# Reading a nanobody's interface with a Vibrio anti-anti-sigma factor

The starting design is a 121-residue nanobody that rests all three of its binding loops, the CDRs, against a largely helical patch of an anti-anti-sigma factor from Vibrio.

Target sequence: MFTLNESLDISNVVDCKVQYQEWLQQATPLVIDATHVSRVDAAGIQLLVSFVESARLAERDIRLENISEALQEGIDVLGLERWFMESQDATRKT

Starting nanobody: QVQLVESGGGSVQAGGSLRLSCAASGYTFSIYNVAWFRQAPGKGDERVAVITRKRGVTNYADSVKGRFTISQDNAKNTVYLQMNSLKPEDTALYYCASAERLVTGGQYDNWGQGTQVTVSS

Structure prediction before any mutation:
């Protein structure tokens, strides 16, 4: 499980990306935990989209779990609700 | 706590239509989205449609796209599933579920008991 930090924003996206790339080296189920996300902006959400998209292109099942209130609000403001529904829904069909 | 009660199930011939209702009660202000699921005999659960409460954003399973429509009346705390062009393979127990956040792994917070839909040839 990869746990996102409280900040999912422009100030943290480079560090978050490095941590995620290191985590991908592990042979573990791909689950991203968003429980602690309290600060978010468009750069942070775009990074999260890139994490999910890159895993799917590599044919790895990935799930985003425990979406916090702050993250949910950011997804809604950017109009990305359907994108997240569609990308995650495909993992349940298997 | 949120309680969900389904209604509107029944028997219909292939090509027919039914409209299901999912009435919510309790802490309904906490609901972010509502989904319709179905379980056919001997098969696993399938999420057929979902709608977000605030913005009305919808998504459908490929198996029902173009035939089923999810809608809501937030004043009545009710979500609907209009099912048209029904096929025998749509025969299932239909039930609704709600969550406080966008759900990505089938982890809904509240579940209804279900209403049976039977589609005969």
């Amino acid at each position: 499980m990869f746990t996102l930090n409280e900040s999912l924003d422009i100030s943290n996206v480079v560090d978050c990306k490095v941590q995620y790339q290191e985590w991908l080296q592990q042979a573990t189920p791909l689950v991203i935990d968003a429980t602690h996300v309290s600060r978010v902006d468009a750069a942070g959400i775009q990074l999260l989209v890139s994490f999910v998209e890159s895993a799917r292109l590599a044919e790895r099942d990935i799930r985003l779990e425990n979406i916090s209130e702050a993250l949910q609000e950011g997804i809604d403001v950017l109009g990305l609700e359907r994108w997240f529904m569609e990308s995650q829904d495909a993992t349940r069909k298997t | 706590q949120v309680q969900l009660v389904e209604s509107g199930g029944g028997s219909v011939q292939a090509g027919g239509s039914l409209r299901l209702s999912c009435a919510a009660s309790g802490y309904t202000f906490s609901i972010y989205n509502v989904a319709w699921f179905r379980q056919a005999p001997g098969k696993g659960d399938e999420r057929v449609a979902v709608i977000t409460r605030k913005r009305g954003v919808t998504n459908y399973a490929d198996s029902v796209k173009g035939r089923f429509t999810i809608s809501q009346d937030n004043a009545k705390n009710t979500v609907y599933l209009q099912m048209n062009s029904l096929k025998p393979e749509d025969t299932a127990l239909y039930y609704c579920a709600s969550a406080e956040r966008l759900v990505t792994g089938g982890q809904y917070d509240n579940w209804g008991q279900g209403t049976q839909v039977t589609v005969s040839s």

Residues are numbered sequentially along each chain, without an antibody scheme. In CDR1, Tyr32 hydrogen-bonds to the target's Gln72 and Asp76. In CDR2, Arg55 forms a salt bridge with target Glu81, while Val50, Val57 and Asn59 lean on target Met85. In CDR3, Arg101 lies along the target's Ile67 loop, and Leu102 nestles against target Ile67, Ile75, Phe84 and Met85.

Every structure and binding outcome here is a computational estimate, and none has been measured. Each candidate swaps nanobody residues in the reference, meaning the best design so far, and is compared with it.

## The acidic patch

Q: What happens with Tyr32 to Ala plus Arg55 to Tyr?

A: The pair is predicted to weaken binding greatly, and no reliable pose emerges. Removing both the hydrogen bonds to target Gln72 and Asp76 and the salt bridge to Glu81 plausibly costs too much, though their shares cannot be separated.

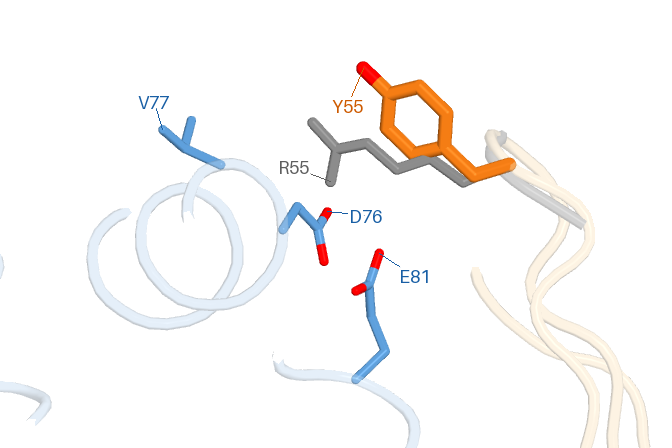
Arg55 to Tyr, overlaid on the reference pose near Asp76 and Glu81, with the old side chain gray, the new one orange and target residues blue. In every panel, a dashed line is a polar contact in that particular model; only those that persist from model to model count as bonds in the text.

Q: What about Arg55 to His with Gly106 to Gln?

A: The modelled interface deteriorates. His55 still touches target Glu81 but forms no salt bridge, and Gln106 finds no lasting partner. The lost charge pairing is a likely cause, even though the nanobody's Tyr32 gains a hydrogen bond to Glu81.

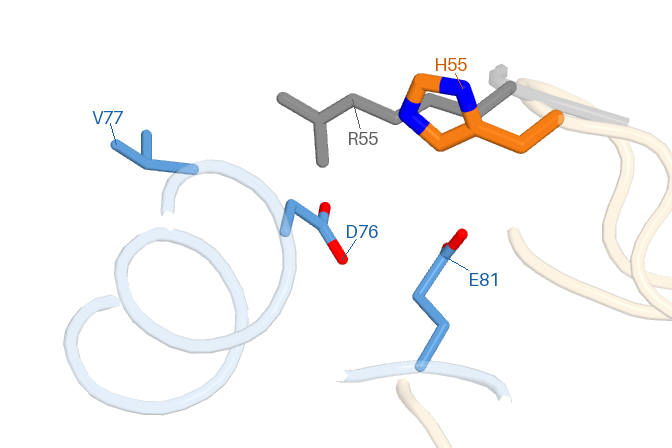
Arg55 to His beside target Asp76, Val77 and Glu81.

## CDR2 and CDR3 around the Met85 helix

Q: How does Gly105 to Glu fare?

A: It is predicted to weaken binding. Glycine only grazes target Arg63, and glutamate only grazes Ala90. Meanwhile the nanobody's Leu102 leaves target Ile75, and Thr104 loses its hydrogen bond to the target's Leu64 backbone, suggesting that glutamate unsettles CDR3.

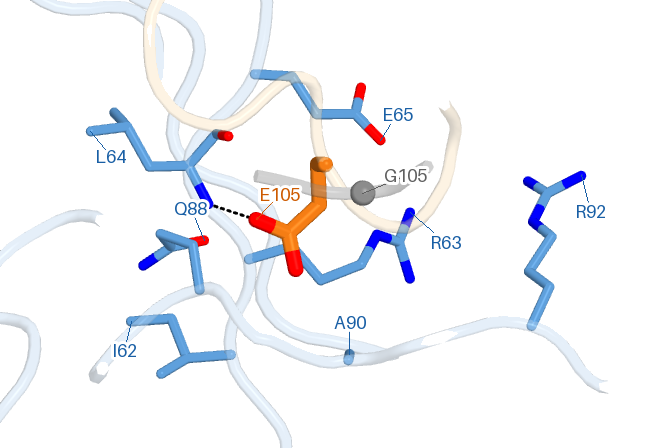
Gly105 to Glu near target Arg63, Leu64, Gln88 and Ala90.

Q: Does Thr58 to Tyr make a difference?

A: Predicted binding is essentially unchanged, so the reference stays. This position hydrogen-bonds to target Arg82 through its backbone, which either residue can supply.

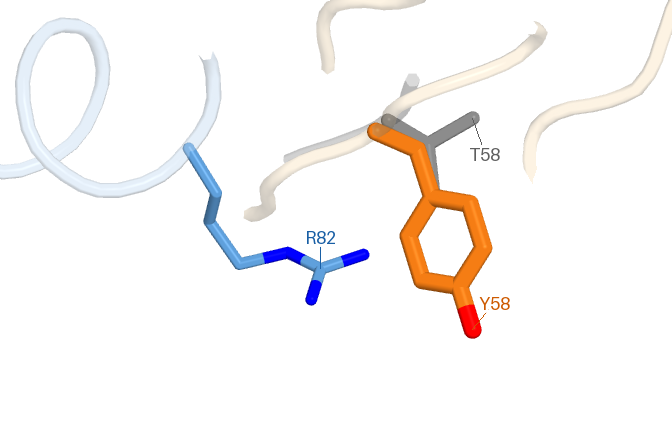
Thr58 to Tyr next to target Arg82.

Q: What comes of Asn59 to Tyr with Gly106 to Trp?

A: The modelled interface improves, and this candidate becomes the reference. Tyr59 keeps asparagine's contact with target Met85 and extends to Glu86. Trp106 lies against target Thr91 and Arg92, where glycine hardly reached, and the nanobody's Asp45 gains a backbone hydrogen bond with Arg92. Broader coverage probably helps, but neither swap can claim the credit alone.

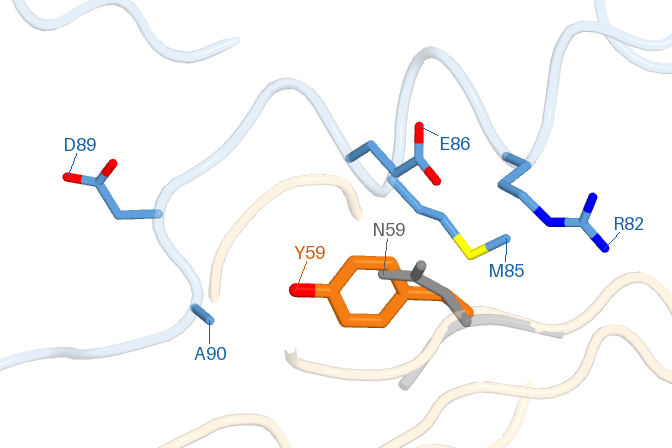
Asn59 to Tyr alongside target Arg82, Met85 and Glu86.

Q: How do Arg101 to Gln and Leu102 to Ile play out?

A: Together they are predicted to weaken binding sharply. Gln101 hydrogen-bonds to the target's Ile67 backbone but gives up Glu69. Ile102 keeps its backbone bond to target Gln72 and its contact with Met85, yet trades Ile67 and Ile75 for Glu81. Isoleucine branches closer to the backbone than leucine and may fit this greasy patch poorly, although either swap could be responsible.

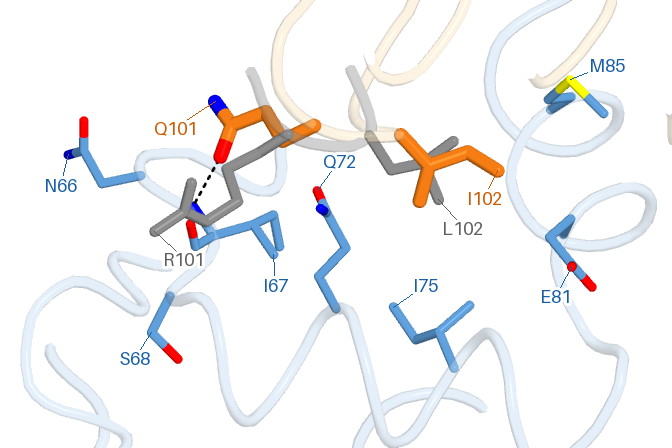
Arg101 to Gln and Leu102 to Ile among target Ile67, Gln72, Ile75 and Met85.

Q: What does Tyr59 to Leu do?

A: The modelled interface holds about level, and tyrosine stays. Leucine covers the same target Met85 and Glu86 and adds Arg82, so an aromatic ring appears optional in this setting.

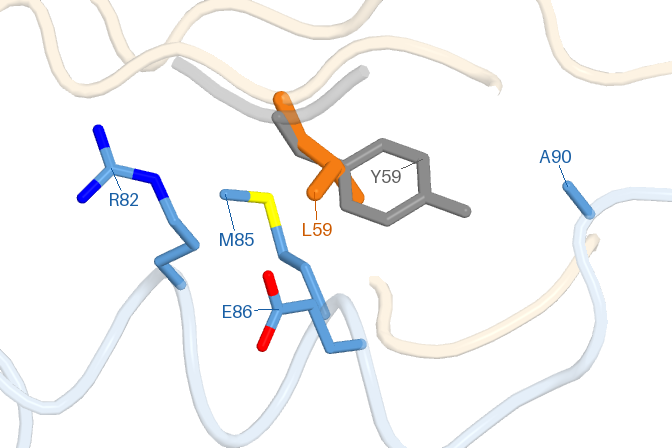
Tyr59 to Leu against target Arg82, Met85 and Glu86.

Q: And Thr104 to Phe with Trp106 to Tyr?

A: Predicted binding weakens. Phe104 spreads across the target's hydrophobic residues, including Ile67, Ile75, Phe84 and Met85, but gives up threonine's hydrogen bond to the Leu64 backbone. Tyr106 retains target Thr91 and Arg92. Elsewhere, the nanobody's Tyr32 loses Asp76 and its packing against Gln72, so the added bulk may come at the expense of CDR1's fit.

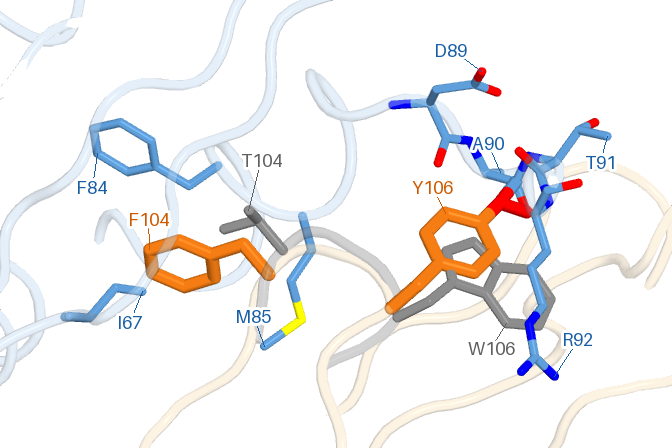
Thr104 to Phe and Trp106 to Tyr near target Ile67, Phe84, Met85, Thr91 and Arg92.

## Contacts near Glu69 and Glu81

Q: What follows from Val57 to Ala and Arg101 to Val?

A: The modelled interface deteriorates badly, leaving no trustworthy pose. In the reference, Val57 rests on target Glu81 and Arg82, and Arg101 on Ile67 and Glu69. Shortening both side chains may strip support from two loops at once.

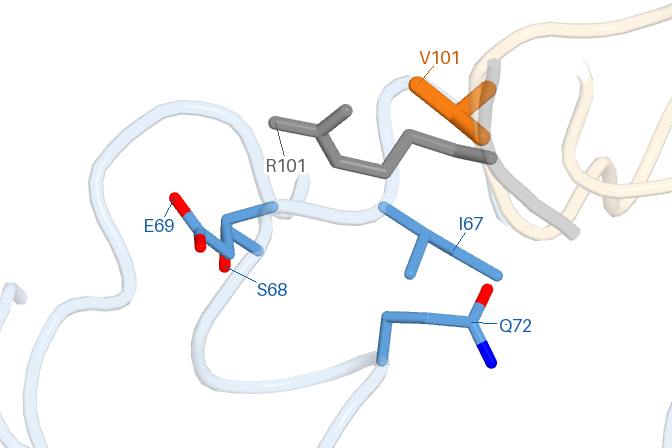
Arg101 to Val, overlaid on the reference pose by target Ile67, Ser68 and Glu69.

Q: What if Val57 to Glu is paired with Gln107 to Lys?

A: Binding is predicted to weaken greatly, and the complex has no dependable pose. Glu57 would put negative charge beside target Glu81, so repulsion is one possibility. The other swap also disturbs a contact, since Gln107 rests on target Glu65.

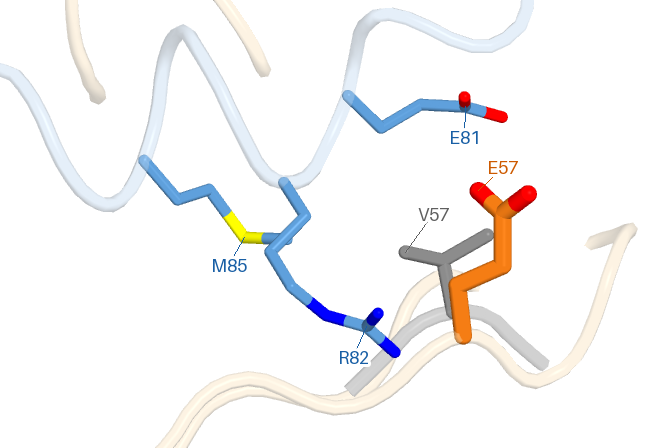
Val57 to Glu, overlaid on the reference pose by target Glu81, Arg82 and Met85.

Q: What is the effect of Arg55 to Ser alone?

A: It is predicted to weaken binding. Short, neutral serine scarcely reaches target Glu81, so both the salt bridge and most of the packing disappear.

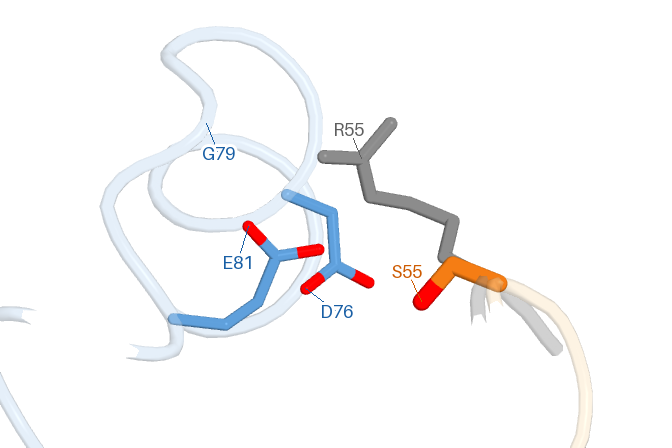
Arg55 to Ser near target Asp76, Gly79 and Glu81.

Q: How about Arg55 to Asn?

A: The modelled interface deteriorates, although asparagine both touches and hydrogen-bonds to target Glu81. Taken with the other swaps here, this suggests that a neutral polar contact cannot replace arginine's long, positively charged side chain.

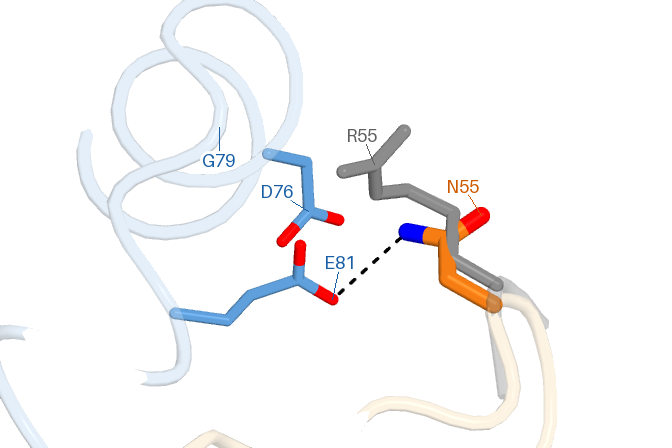
Arg55 to Asn near target Asp76, Gly79 and Glu81.

Q: Where do Thr52 to Arg and Arg101 to Tyr lead?

A: Predicted binding falls steeply, with no convincing pose. Thr52 only brushes target Met85, and arginine may not fit there, while Tyr101 removes a positive charge beside target Glu69. Without a pose, both explanations remain guesses.

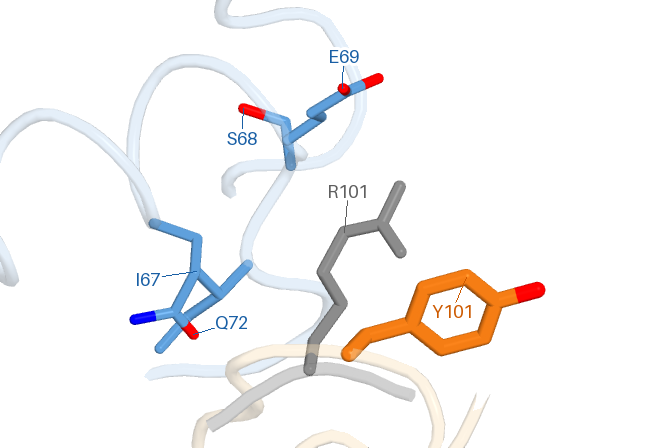
Arg101 to Tyr, overlaid on the reference pose by target Ile67, Glu69 and Gln72.

## CDR3 and the flanking tyrosines

Q: What does Gly105 to Thr bring?

A: It is predicted to strengthen binding and joins Tyr59 and Trp106 in the new reference. Where glycine merely skims target Gln88, threonine hydrogen-bonds to the backbone of Gln88 and Ala90. The nanobody's Leu102 gains packing on target Gln72 and Phe84 while leaving Ile67, and the hydrogen bonds from its Asp45 and Thr104 lapse. A short hydroxyl-bearing side chain seems to suit this backbone better than the longer, charged glutamate tried on the starting design.

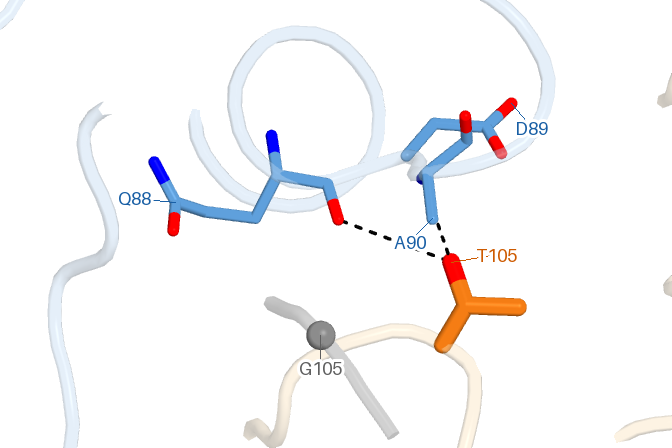
Gly105 to Thr beside target Gln88, Asp89 and Ala90.

Q: How does the interface respond to Tyr32 to Lys?

A: It deteriorates severely in the model. Although a positive charge might seem suited to target Asp76, lysine makes no stable contact. The pose shifts, and the nanobody's Thr105 loses its hydrogen bonds. Tyrosine's ring and hydroxyl apparently help position the whole nanobody against target Gln72 and Asp76.

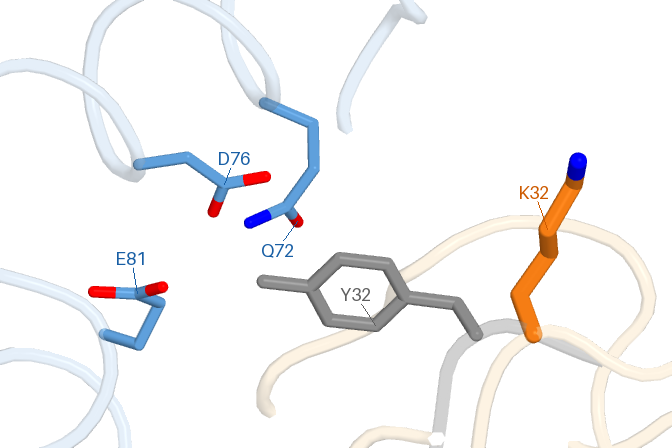
Tyr32 to Lys near target Gln72, Asp76 and Glu81.

Q: What about Leu102 to Asn together with Trp106 to Leu?

A: A large loss of binding is predicted. Polar Asn102 lets go of target Gln72, Ile75, Phe84 and Met85, and the nanobody's Thr105 again loses its hydrogen bonds. Leu106 rests on target Ala90, which Trp106 now only grazes. Vacating the hydrophobic patch looks the likelier cause, though it is not tested alone.

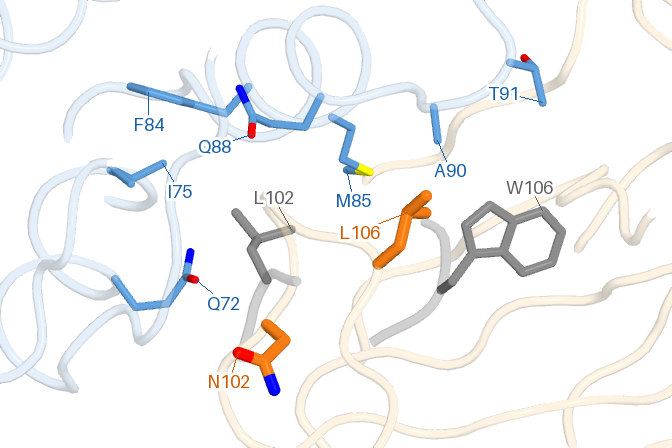
Leu102 to Asn and Trp106 to Leu with target Ile75, Phe84, Met85 and Ala90.

Q: How do Thr58 to Tyr and Tyr59 to Trp fare together?

A: The modelled interface deteriorates. Tyr58 keeps the backbone bond to target Arg82. Trp59 still covers target Met85, Glu86 and Asp89, but lacks the hydrogen bond to Asp89 that Tyr59 makes in this reference. Since Thr58 to Tyr was neutral earlier, suspicion falls on the tryptophan.

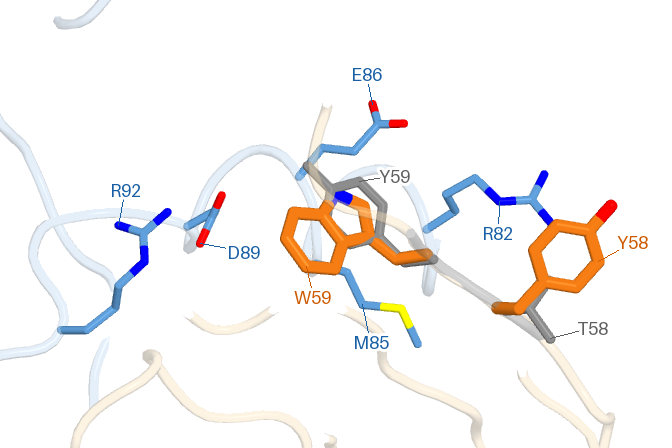
Thr58 to Tyr and Tyr59 to Trp by target Arg82, Met85, Glu86 and Asp89.

Q: What results from Tyr32 to Lys with Tyr59 to Leu?

A: Predicted binding weakens drastically, and no credible pose remains. Lys32 alone already causes a large loss, so it probably dominates. Leucine, tolerated earlier, would now also forfeit the hydrogen bond to target Asp89.

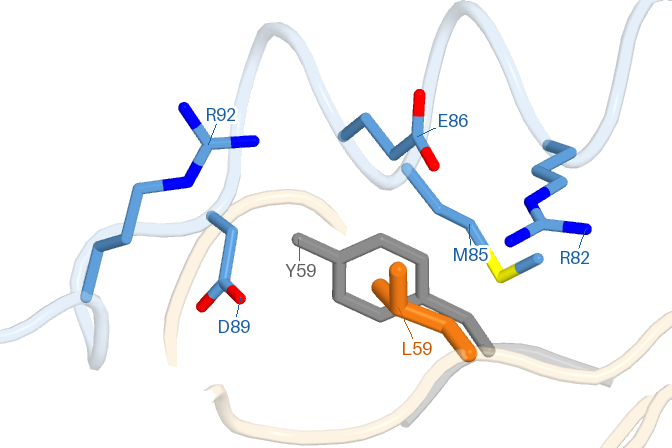
Tyr59 to Leu near target Met85, Glu86 and Asp89.

## What this target wants from a binder

The best design carries Asn59 to Tyr, Gly105 to Thr and Gly106 to Trp. It is predicted to bind far better than the start, with moderate confidence in the modelled interface.

Final nanobody: QVQLVESGGGSVQAGGSLRLSCAASGYTFSIYNVAWFRQAPGKGDERVAVITRKRGVTYYADSVKGRFTISQDNAKNTVYLQMNSLKPEDTALYYCASAERLVTTWQYDNWGQGTQVTVSS

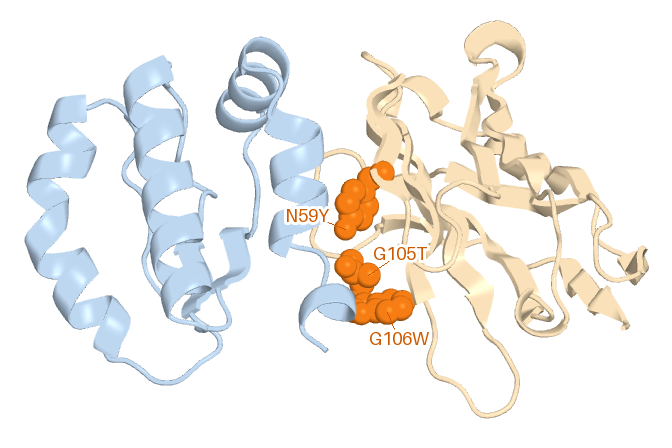
The final complex, with the target pale blue, the nanobody pale orange and the changed side chains as orange spheres.

The predictions favor a hydrophobic center ringed by polar contacts. On the nanobody, that means Tyr32 for target Gln72 and Asp76, positively charged Arg55 for Glu81, and Leu102 for Ile75, Phe84 and Met85. Val57 and Arg101 also look worth keeping, though the evidence for them, as for Leu102, comes only from paired swaps.

At the rim, the models favor a small hydrogen-bond donor at 105 for the target's Gln88 and Ala90 backbone, and tyrosine at 59 along Met85, Glu86 and Asp89. Leucine also serves at 59 before Thr105 arrives. Position 58 works through its backbone, and Trp106's own contribution remains uncertain.

The predictions argue against lysine at 32, neutral replacements at 55 and glutamate at 105. More tentatively, they discourage a polar residue at 102, negative charge at 57, tryptophan at 59 and extra bulk at 104 that displaces existing contacts.